The target was NAD(P)H-dependent oxidoreductase subunit E, from unclassified Chloroflexota.

Target sequence: MELAKANAIMERYTTWNANEALIPMLQEIQHEYGYIPDVLTALISETFDVPLTQIYGVATFYSDFRALPQAEHRVLLCEGLACYVCGSQELHRTVKEKLGIEYGQTTPDNKFILERANYCFGACQLMPMVEIDHTFYGNVTPERLLELIDQTAKSEGHSSHE

Starting minibinder: HPGLSAAERRRRAKKRNKLLKKLFKRARRFAEEADRKMASGDGVSDEEYEAILREFVRQNKRIRRVARSQ

Predicted starting complex, target first:
């Protein structure tokens, strides 16, 4: 979790009525993090004086929020603005067709969760990027992504160092 | 603060806005430094992590209080 990202999001709502700020703030958090981390709900609750039950009630009613990833493997697609220009939308479509899930969802067999991240800072030579289980891959084509998913499905997804 | 002239209210708002700018900058730097600490070396202890979160909340509650004051 990056506290600087959380601070930037919350700063935009400093003067807002707490109840009116919840939905747009949670939407921004979901967009940046791919899910709603428990620590961020606690920070919002404490900072804005909003009960946690209200935050989770809002988060569960209008979107696919998750407290923690529950899958064996995590596929993270870079969907920042520059990555979008470099073709991340085709990778998104490819994963949806292969795994049958949207961002923030887990496959029924609990093997994969699909998430998004913003890693673009204006350099496109490694774009589009994909992260699978803390391993980053650059210049990923749809065909290569399918290979990586198949290879990952065959592994246990744990470190092999011993 | 009943009884304040329009000129006095404007002066107070200017002073408040200067303070807010300082507080936002301080909070931004704190969050960036905390992220660097958590990512470096052996990270931070559980006690340090909780202290970071408490300070984050404290700073942002002060910012909200100042920003919403008249």
């Amino acid at each position: 979790m990056e506290l600087a990202k959380a601070n930037a999001i919350m700063e935009r709502y400093t003067t807002w009525n707490a109840n009116e700020a919840l939905i747009p703030m949670l939407q921004e958090i979901q967009h940046e993090y791919g899910y709603i981390p428990d620590v961020l709900t606690a920070l919002i609750s404490e900072t804005f004086d909003v009960p946690l039950t209200q935050i989770y009630g809002v988060a569960t009613f209008y979107s696919d929020f998750r407290a923690l990833p529950q899958a064996e493997h995590r596929v993270l697609l870079c969907e920042g603005l520059a990555c979008y220009v470099c073709g991340s939308q085709e990778l998104h479509r490819t994963v949806k067709e292969k795994l049958g899930i949207e961002y923030g969802q887990t496959t029924p067999d609990n093997k994969f969760i699909l998430e998004r991240a913003n890693y673009c800072f204006g350099a496109c030579q490694l774009m589009p990027m994909v992260e699978i289980d803390h391993t980053f891959y650059g210049n990923v084509t749809p065909e290569r992504l399918l290979e990586l998913i198949d290879q990952t499905a065959k592994s246990e997804g744990h470190s092999s160092h011993e | 603060h009943p009884g304040l002239s329009a000129a006095e209210r404007r002066r107070r708002a200017k002073k408040r806005n200067k303070l807010l700018k300082k507080l936002f900058k301080r909070a931004r730097r704190f969050a960036e430094e905390a992220d660097r600490k958590m990512a470096s070396g052996d990270g931070v202890s559980d006690e340090e992590y909780e202290a970071i979160l408490r300070e984050f909340v404290r700073q942002n509650k002060r910012i909200r209080r100042v920003a919403r004051s008249q």

All structures and binding outcomes described here came from computation, and none was measured.

The first candidate combined Ala34Arg, Ile52Met and Phe56Val, and was predicted to diminish binding sharply. No reliable bound structure emerged. In the starting binder, Ala34 and Ile52 only grazed the target's Leu3, while Phe56, on the second helix, lay against its Leu3, Asn7, Met10 and Leu43. Shrinking that ring probably left a largely hydrophobic patch uncovered, though the other changes may have contributed.

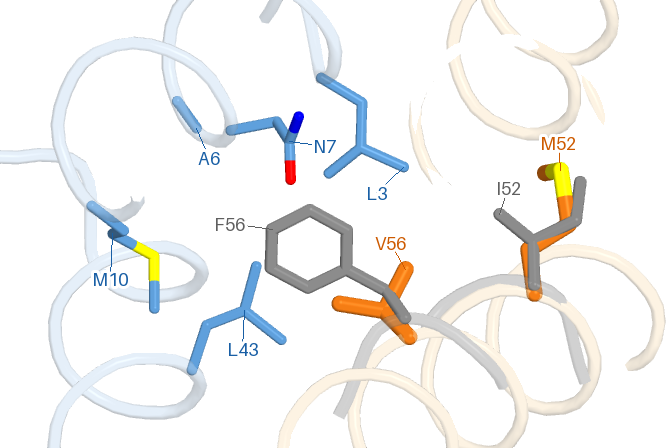
Phe56Val and Ile52Met overlaid on the earlier pose near target Leu3, Asn7, Met10 and Leu43, with old side chains in gray, new ones in orange and target residues in blue. These views use one predicted model apiece and draw its polar contacts as dashes; the text counts only contacts that most of the models share.

Arg68Val, near the end of the binder's second helix, was computed to be unfavorable. The arginine had just brushed the target's Thr14, and valine made no lasting contact. So faint a touch explained little, although a long polar side chain may suit this edge better.

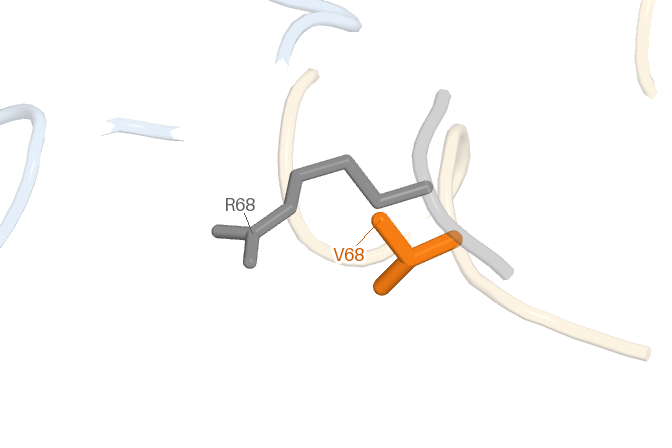
Arg68Val, with the old binder overlaid on the new pose and no target residue close enough to draw.

Together, Phe24Lys, Ala27Ser and Lys61Arg were predicted to boost binding greatly, and this candidate became the current lead. On the first helix, Lys24 kept the phenylalanine's contact with target Glu11 but lost Thr14, putting a positive charge beside an acid. Ser27 formed a hydrogen bond to target Asn7, which alanine had hardly reached. On the second helix, Arg61 preserved the packing on target Thr47 and the salt bridge to Asp49, and added a hydrogen bond to the backbone of Glu46.

Elsewhere, the binder's Asn60 gained a hydrogen bond to Asn7, while its Ile63 and Arg68 settled against target Thr14 and Thr15, respectively. The improvement could not be assigned to any one change.

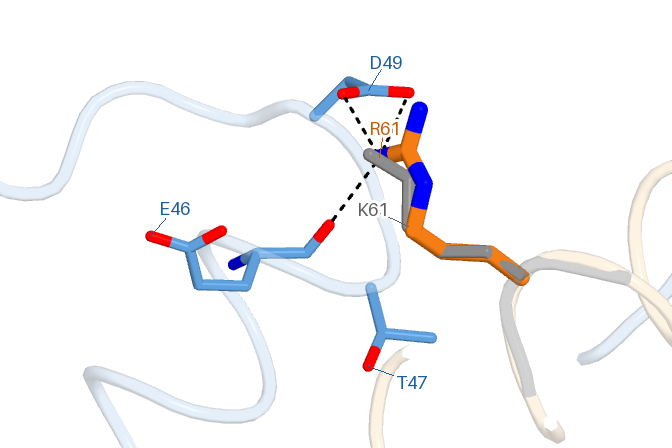
Lys61Arg beside target Glu46, Thr47 and Asp49.

Applied to the current lead, Leu53Phe, Val57Phe and Ile63Thr were computed to be strongly unfavorable, leaving no trustworthy pose. All lay on the second helix, where Leu53 had rested on target Val39 and Leu43, Val57 on Glu46, and Ile63 on Thr14. The new rings may have crowded surfaces that already fitted.

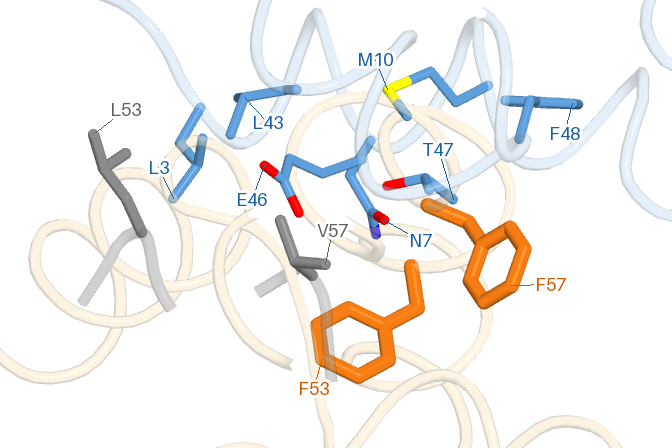
Leu53Phe and Val57Phe overlaid on the earlier pose near target Leu3, Met10, Leu43, Glu46 and Thr47.

Ala31Leu, on the first helix, was predicted to diminish binding. Leucine kept alanine's contacts with target Leu3 and Ala4 and extended to Asn7, and the binder's Met38 and Leu53 picked up Leu3. However, Ser27 lost its hydrogen bond, and Ile63 and Arg68 lost their packing on the target's threonines. The extra bulk seemed to shift the binder at the expense of other contacts.

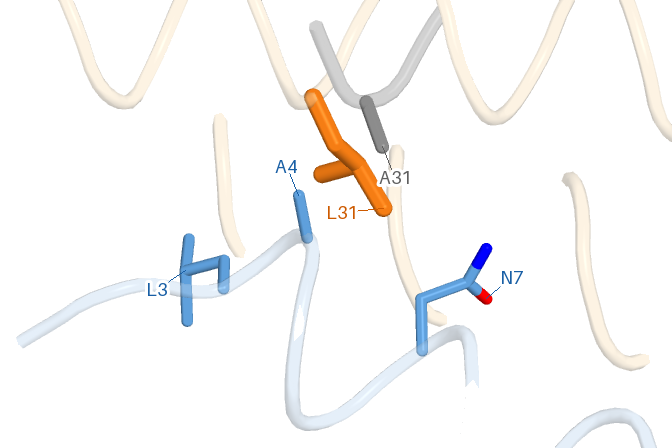
Ala31Leu next to target Leu3, Ala4 and Asn7.

A candidate carrying His1Pro, Ser27Ala and Ala31Val was computed to be roughly neutral and was not adopted. Binder position 1 stayed clear of the target, Ala27 gave up the hydrogen bond to target Asn7, and Val31 touched Leu3, Ala4 and Asn7. The binder's Met38 and Leu53 gained contact with Leu3 as Phe56 lost it. Valine appeared tolerable and the serine dispensable, though their effects could have canceled.

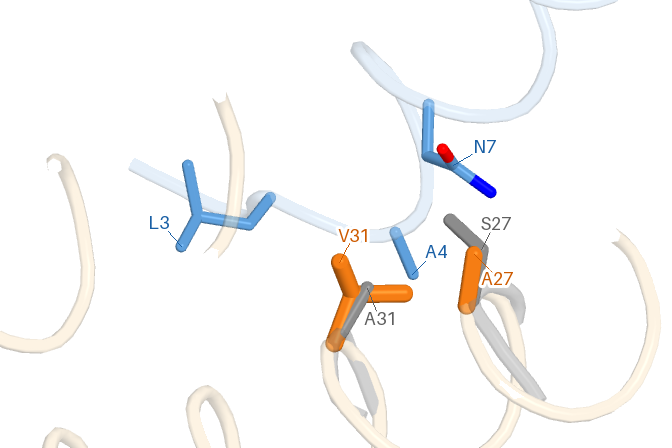
Ala31Val and Ser27Ala facing target Leu3, Ala4 and Asn7.

Tyr49Asn left predicted binding essentially unchanged, so the current lead kept its tyrosine. That second-helix ring had only skimmed the target's Met1 and Val39, and asparagine made no steady contact. The position seemed to lie outside the working interface.

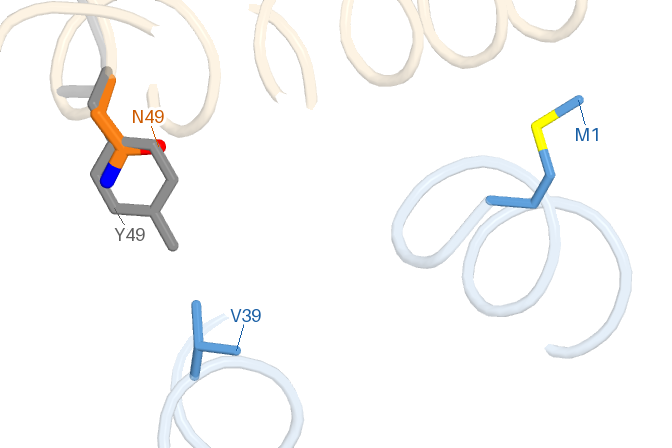
Tyr49Asn near target Met1 and Val39.

Phe56Leu was computed to be unfavorable. Leucine held on to target Leu43 but no longer reached Leu3, Asn7 or Met10. Small rearrangements, including binder Met38 meeting Leu3 and Tyr49 meeting Val39, did not compensate. Hydrophobicity alone was apparently insufficient, and the broad ring was needed to span the patch.

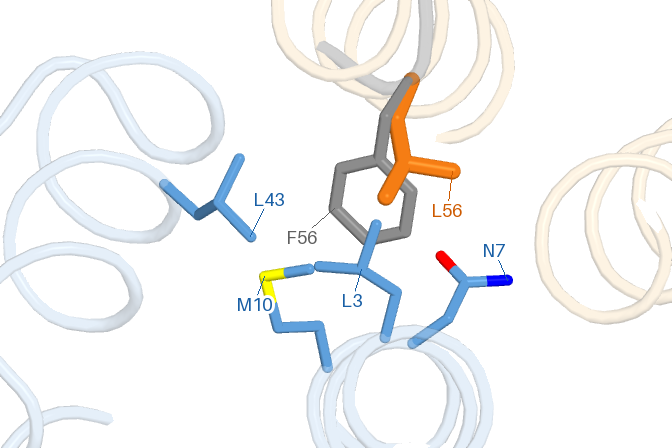
Phe56Leu among target Leu3, Asn7, Met10 and Leu43.

With Arg64Phe, binding was predicted to diminish steeply. This second-helix arginine had hydrogen-bonded to the backbone of target Thr14 and Trp16 while packing against Thr14, Thr47 and Phe48. Phenylalanine retained the packing on Thr14 and Phe48, but its ring could not supply those bonds. The binder's Arg68 also lost its hold on Thr15. Exposed backbone in this target loop probably called for a hydrogen-bond donor.

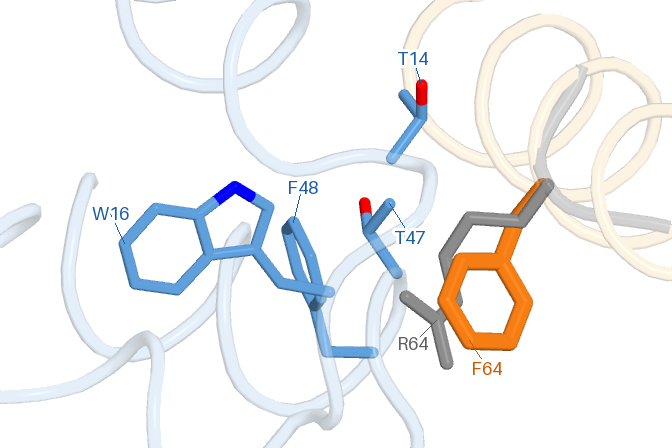
Arg64Phe by target Thr14, Trp16, Thr47 and Phe48, with the old binder overlaid on the new pose.

Leu53Phe on its own was computed to be highly unfavorable. The ring actually touched more of the target, adding Ala42 and Glu46 to Val39 and Leu43, but the binder's Asn60 lost its hydrogen bond to Asn7. More contact did not mean a better fit, perhaps because the ring propped the helix out of place. This change alone could have accounted for the earlier setback that included it.

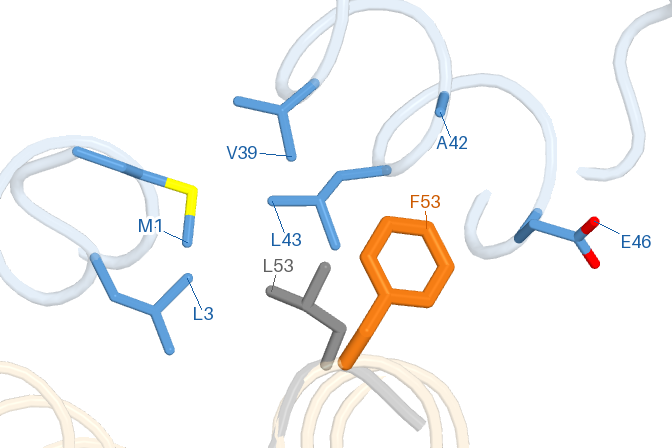
Leu53Phe alongside target Val39, Ala42, Leu43 and Glu46.

The combination of Lys24Ile, Phe56His and Ile63Phe was predicted to diminish binding severely, and no dependable complex was found. It removed the positive charge beside target Glu11, enlarged the side chain on Thr14, and placed a smaller, polar ring on the patch around Leu3, Met10 and Leu43. Histidine was a plausible culprit, given the result with leucine, but was not tested alone.

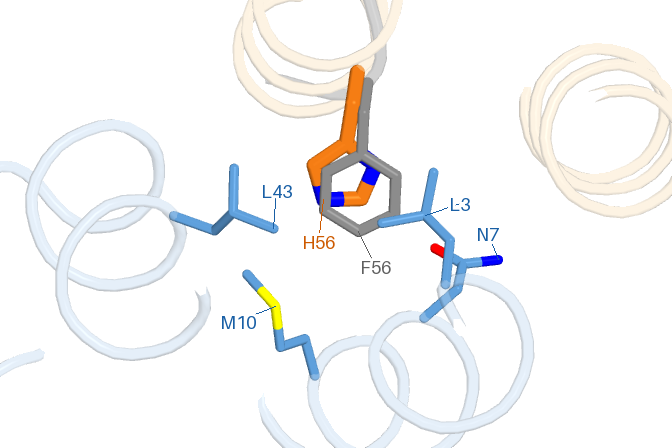
Phe56His overlaid on the earlier pose near target Leu3, Asn7, Met10 and Leu43.

Lys24Arg, Asn60Asp and Ile63Met were also computed to be very unfavorable as a set, with no convincing pose. The original residues had contacted target Glu11, Asn7 and Thr14, respectively. Arginine and methionine kept much of the old chemistry, whereas aspartate brought a negative charge into the interface, where shedding water could be costly. That explanation remained tentative.

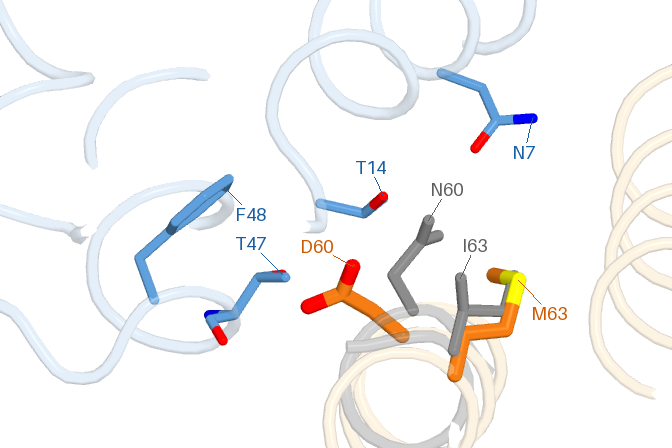
Asn60Asp and Ile63Met overlaid on the earlier pose near target Asn7, Thr14, Thr47 and Phe48.

Asn60Met was predicted to boost binding, and it joined the current lead. Methionine traded the hydrogen bond to target Asn7 for packing on Met10 and Glu11. One helical turn away, the binder's Phe56 gained contact with target Ala6, while Arg64 let go of Thr47. A flexible, nonpolar side chain probably extended the hydrophobic cover around Phe56, which would also fit the poor showing of the aspartate-containing candidate.

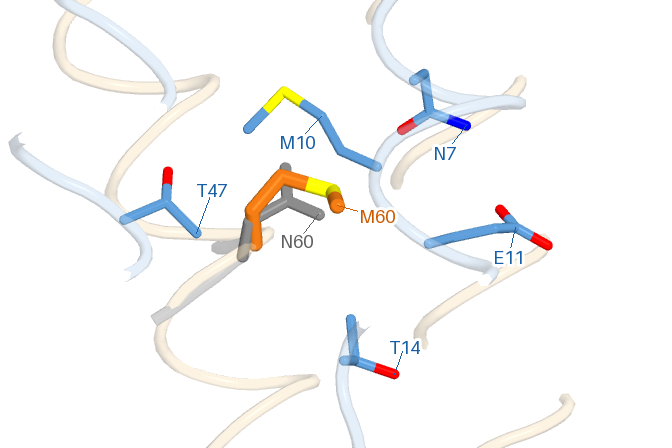
Asn60Met amid target Asn7, Met10, Glu11, Thr14 and Thr47.

Asp42Pro, Asp46Glu and Glu47Ala, made together, were computed to be unfavorable. These binder positions, in the connecting loop and at the start of the second helix, had no stable target contact before or after. The contacts therefore offered no explanation, though an effect on the binder's own shape was possible.

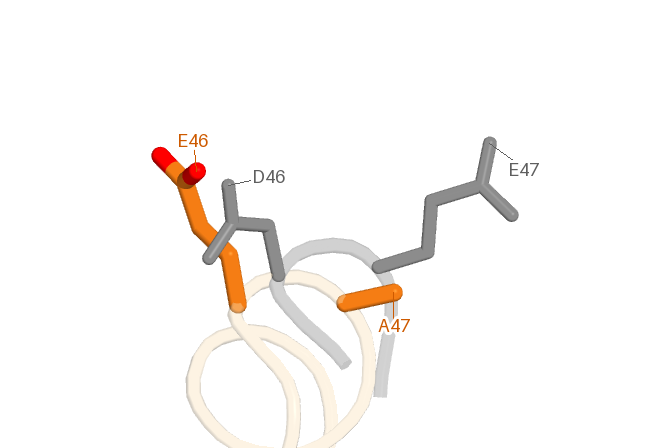
Asp46Glu and Glu47Ala, with no target residue close enough to draw.

For Ala31Tyr, the prediction was heavily diminished binding. Tyrosine touched the same target residues as alanine did in the current lead: Leu3, Ala4 and Asn7. The binder's Met60 gained Asn7 and Thr47, but Phe56 lost Leu3. With valine apparently tolerated, leucine unfavorable and tyrosine much more so, the trend suggested that this spot had little room to spare.

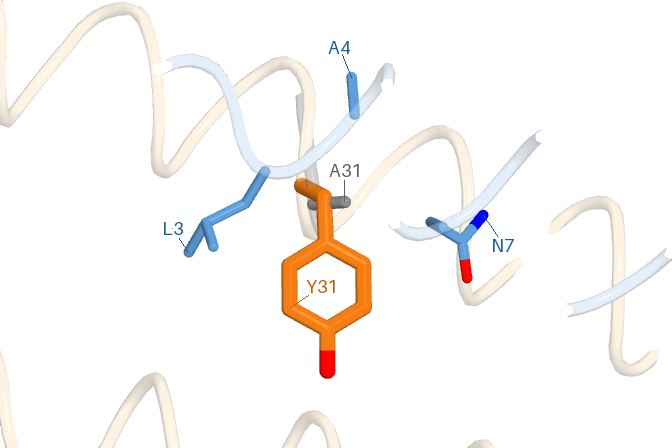
Ala31Tyr against target Leu3, Ala4 and Asn7.

A candidate with Arg28Lys, Ala34Asn and Arg68Met was computed to be markedly unfavorable and yielded no credible pose. In the current lead, Arg28 and Ala34 made only glancing contact with target Asn7 and Leu3, but Arg68 hydrogen-bonded to the backbone of Thr15 and Trp16. Methionine's side chain could not do that, making it a likely, though unproven, contributor.

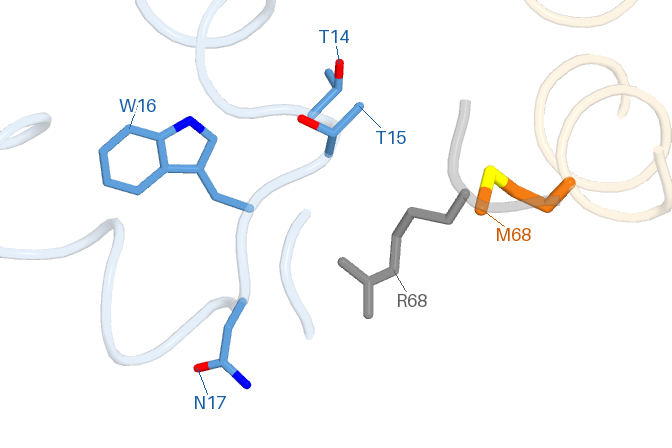
Arg68Met overlaid on the earlier pose near target Thr14, Thr15, Trp16 and Asn17.

Lys24Tyr, Asp35Gln and Val57Leu were jointly predicted to diminish binding drastically, and the bound arrangement became uncertain. The binder's Asp35 had packed on target Glu2 and Leu3 and hydrogen-bonded to the backbone of Leu3 and Ala4. A short, negative side chain suits the free backbone amides at the start of a helix, and the longer, neutral glutamine may have fitted poorly. Losing the lysine beside target Glu11, or enlarging Val57 against Leu43 and Glu46, could also have mattered.

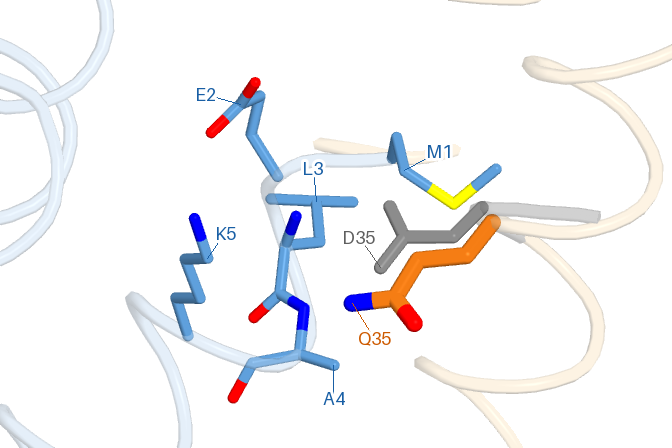
Asp35Gln overlaid on the earlier pose near target Met1, Glu2, Leu3, Ala4 and Lys5.

Arg68Asn was computed to make little difference and was not kept. Asparagine hydrogen-bonded to the backbone of target Thr14 in place of Thr15 and Trp16. Meanwhile, the binder's Arg64 moved its backbone bonding from Thr14 and Trp16 to Thr47. Set beside the candidates carrying valine and methionine, this suggested that polarity mattered more here than charge or length.

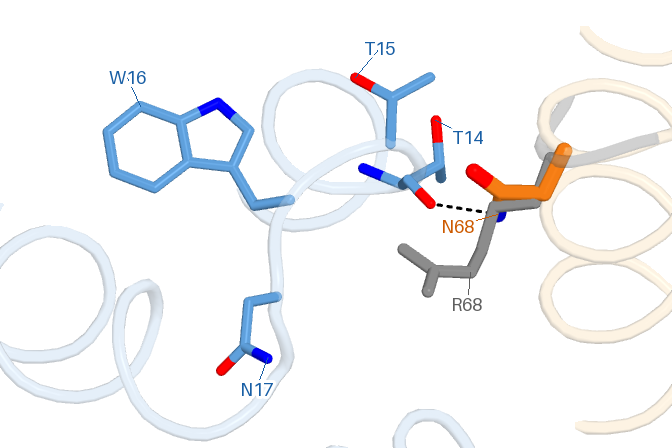
Arg68Asn beside target Thr14, Thr15, Trp16 and Asn17.

The best design overall carried Phe24Lys, Ala27Ser, Asn60Met and Lys61Arg. It had a confidently modelled interface and was predicted to bind far better than the starting binder.

Final sequence: HPGLSAAERRRRAKKRNKLLKKLKKRSRRFAEEADRKMASGDGVSDEEYEAILREFVRQMRRIRRVARSQ

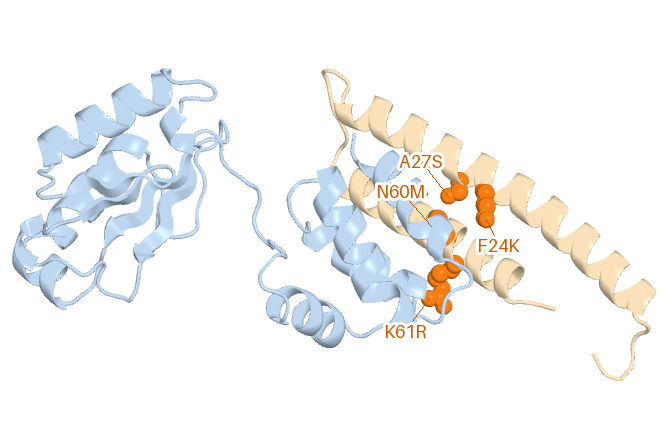
The final complex, with the target in pale blue, the binder in pale orange and side chains that differ from the start as orange spheres.

For this target, the predictions favored a closely fitted hydrophobic center. The binder's Phe56 spanned the patch around target Leu3, Met10 and Leu43, with flexible Met60 extending the cover and Leu53 and Val57 sitting alongside. Position 31 did best with a small side chain against target Leu3 and Ala4.

Around that center, they favored polar partners for the target's backbone, most clearly Arg64 at the loop containing Thr14 and Trp16, supported by arginine or asparagine at binder position 68. Asp35 at the start of the target's first helix, Lys24 by target Glu11, Ser27 by Asn7, Arg61 by Asp49 and Ile63 on Thr14 completed the preferred arrangement, although none was tested alone.

The changes to avoid, by these predictions, were added bulk at binder position 53, large side chains at 31, a smaller side chain at 56, and nonpolar replacements at 64 or 68. Extra contact helped only when it appeared to leave the rest of the interface well seated.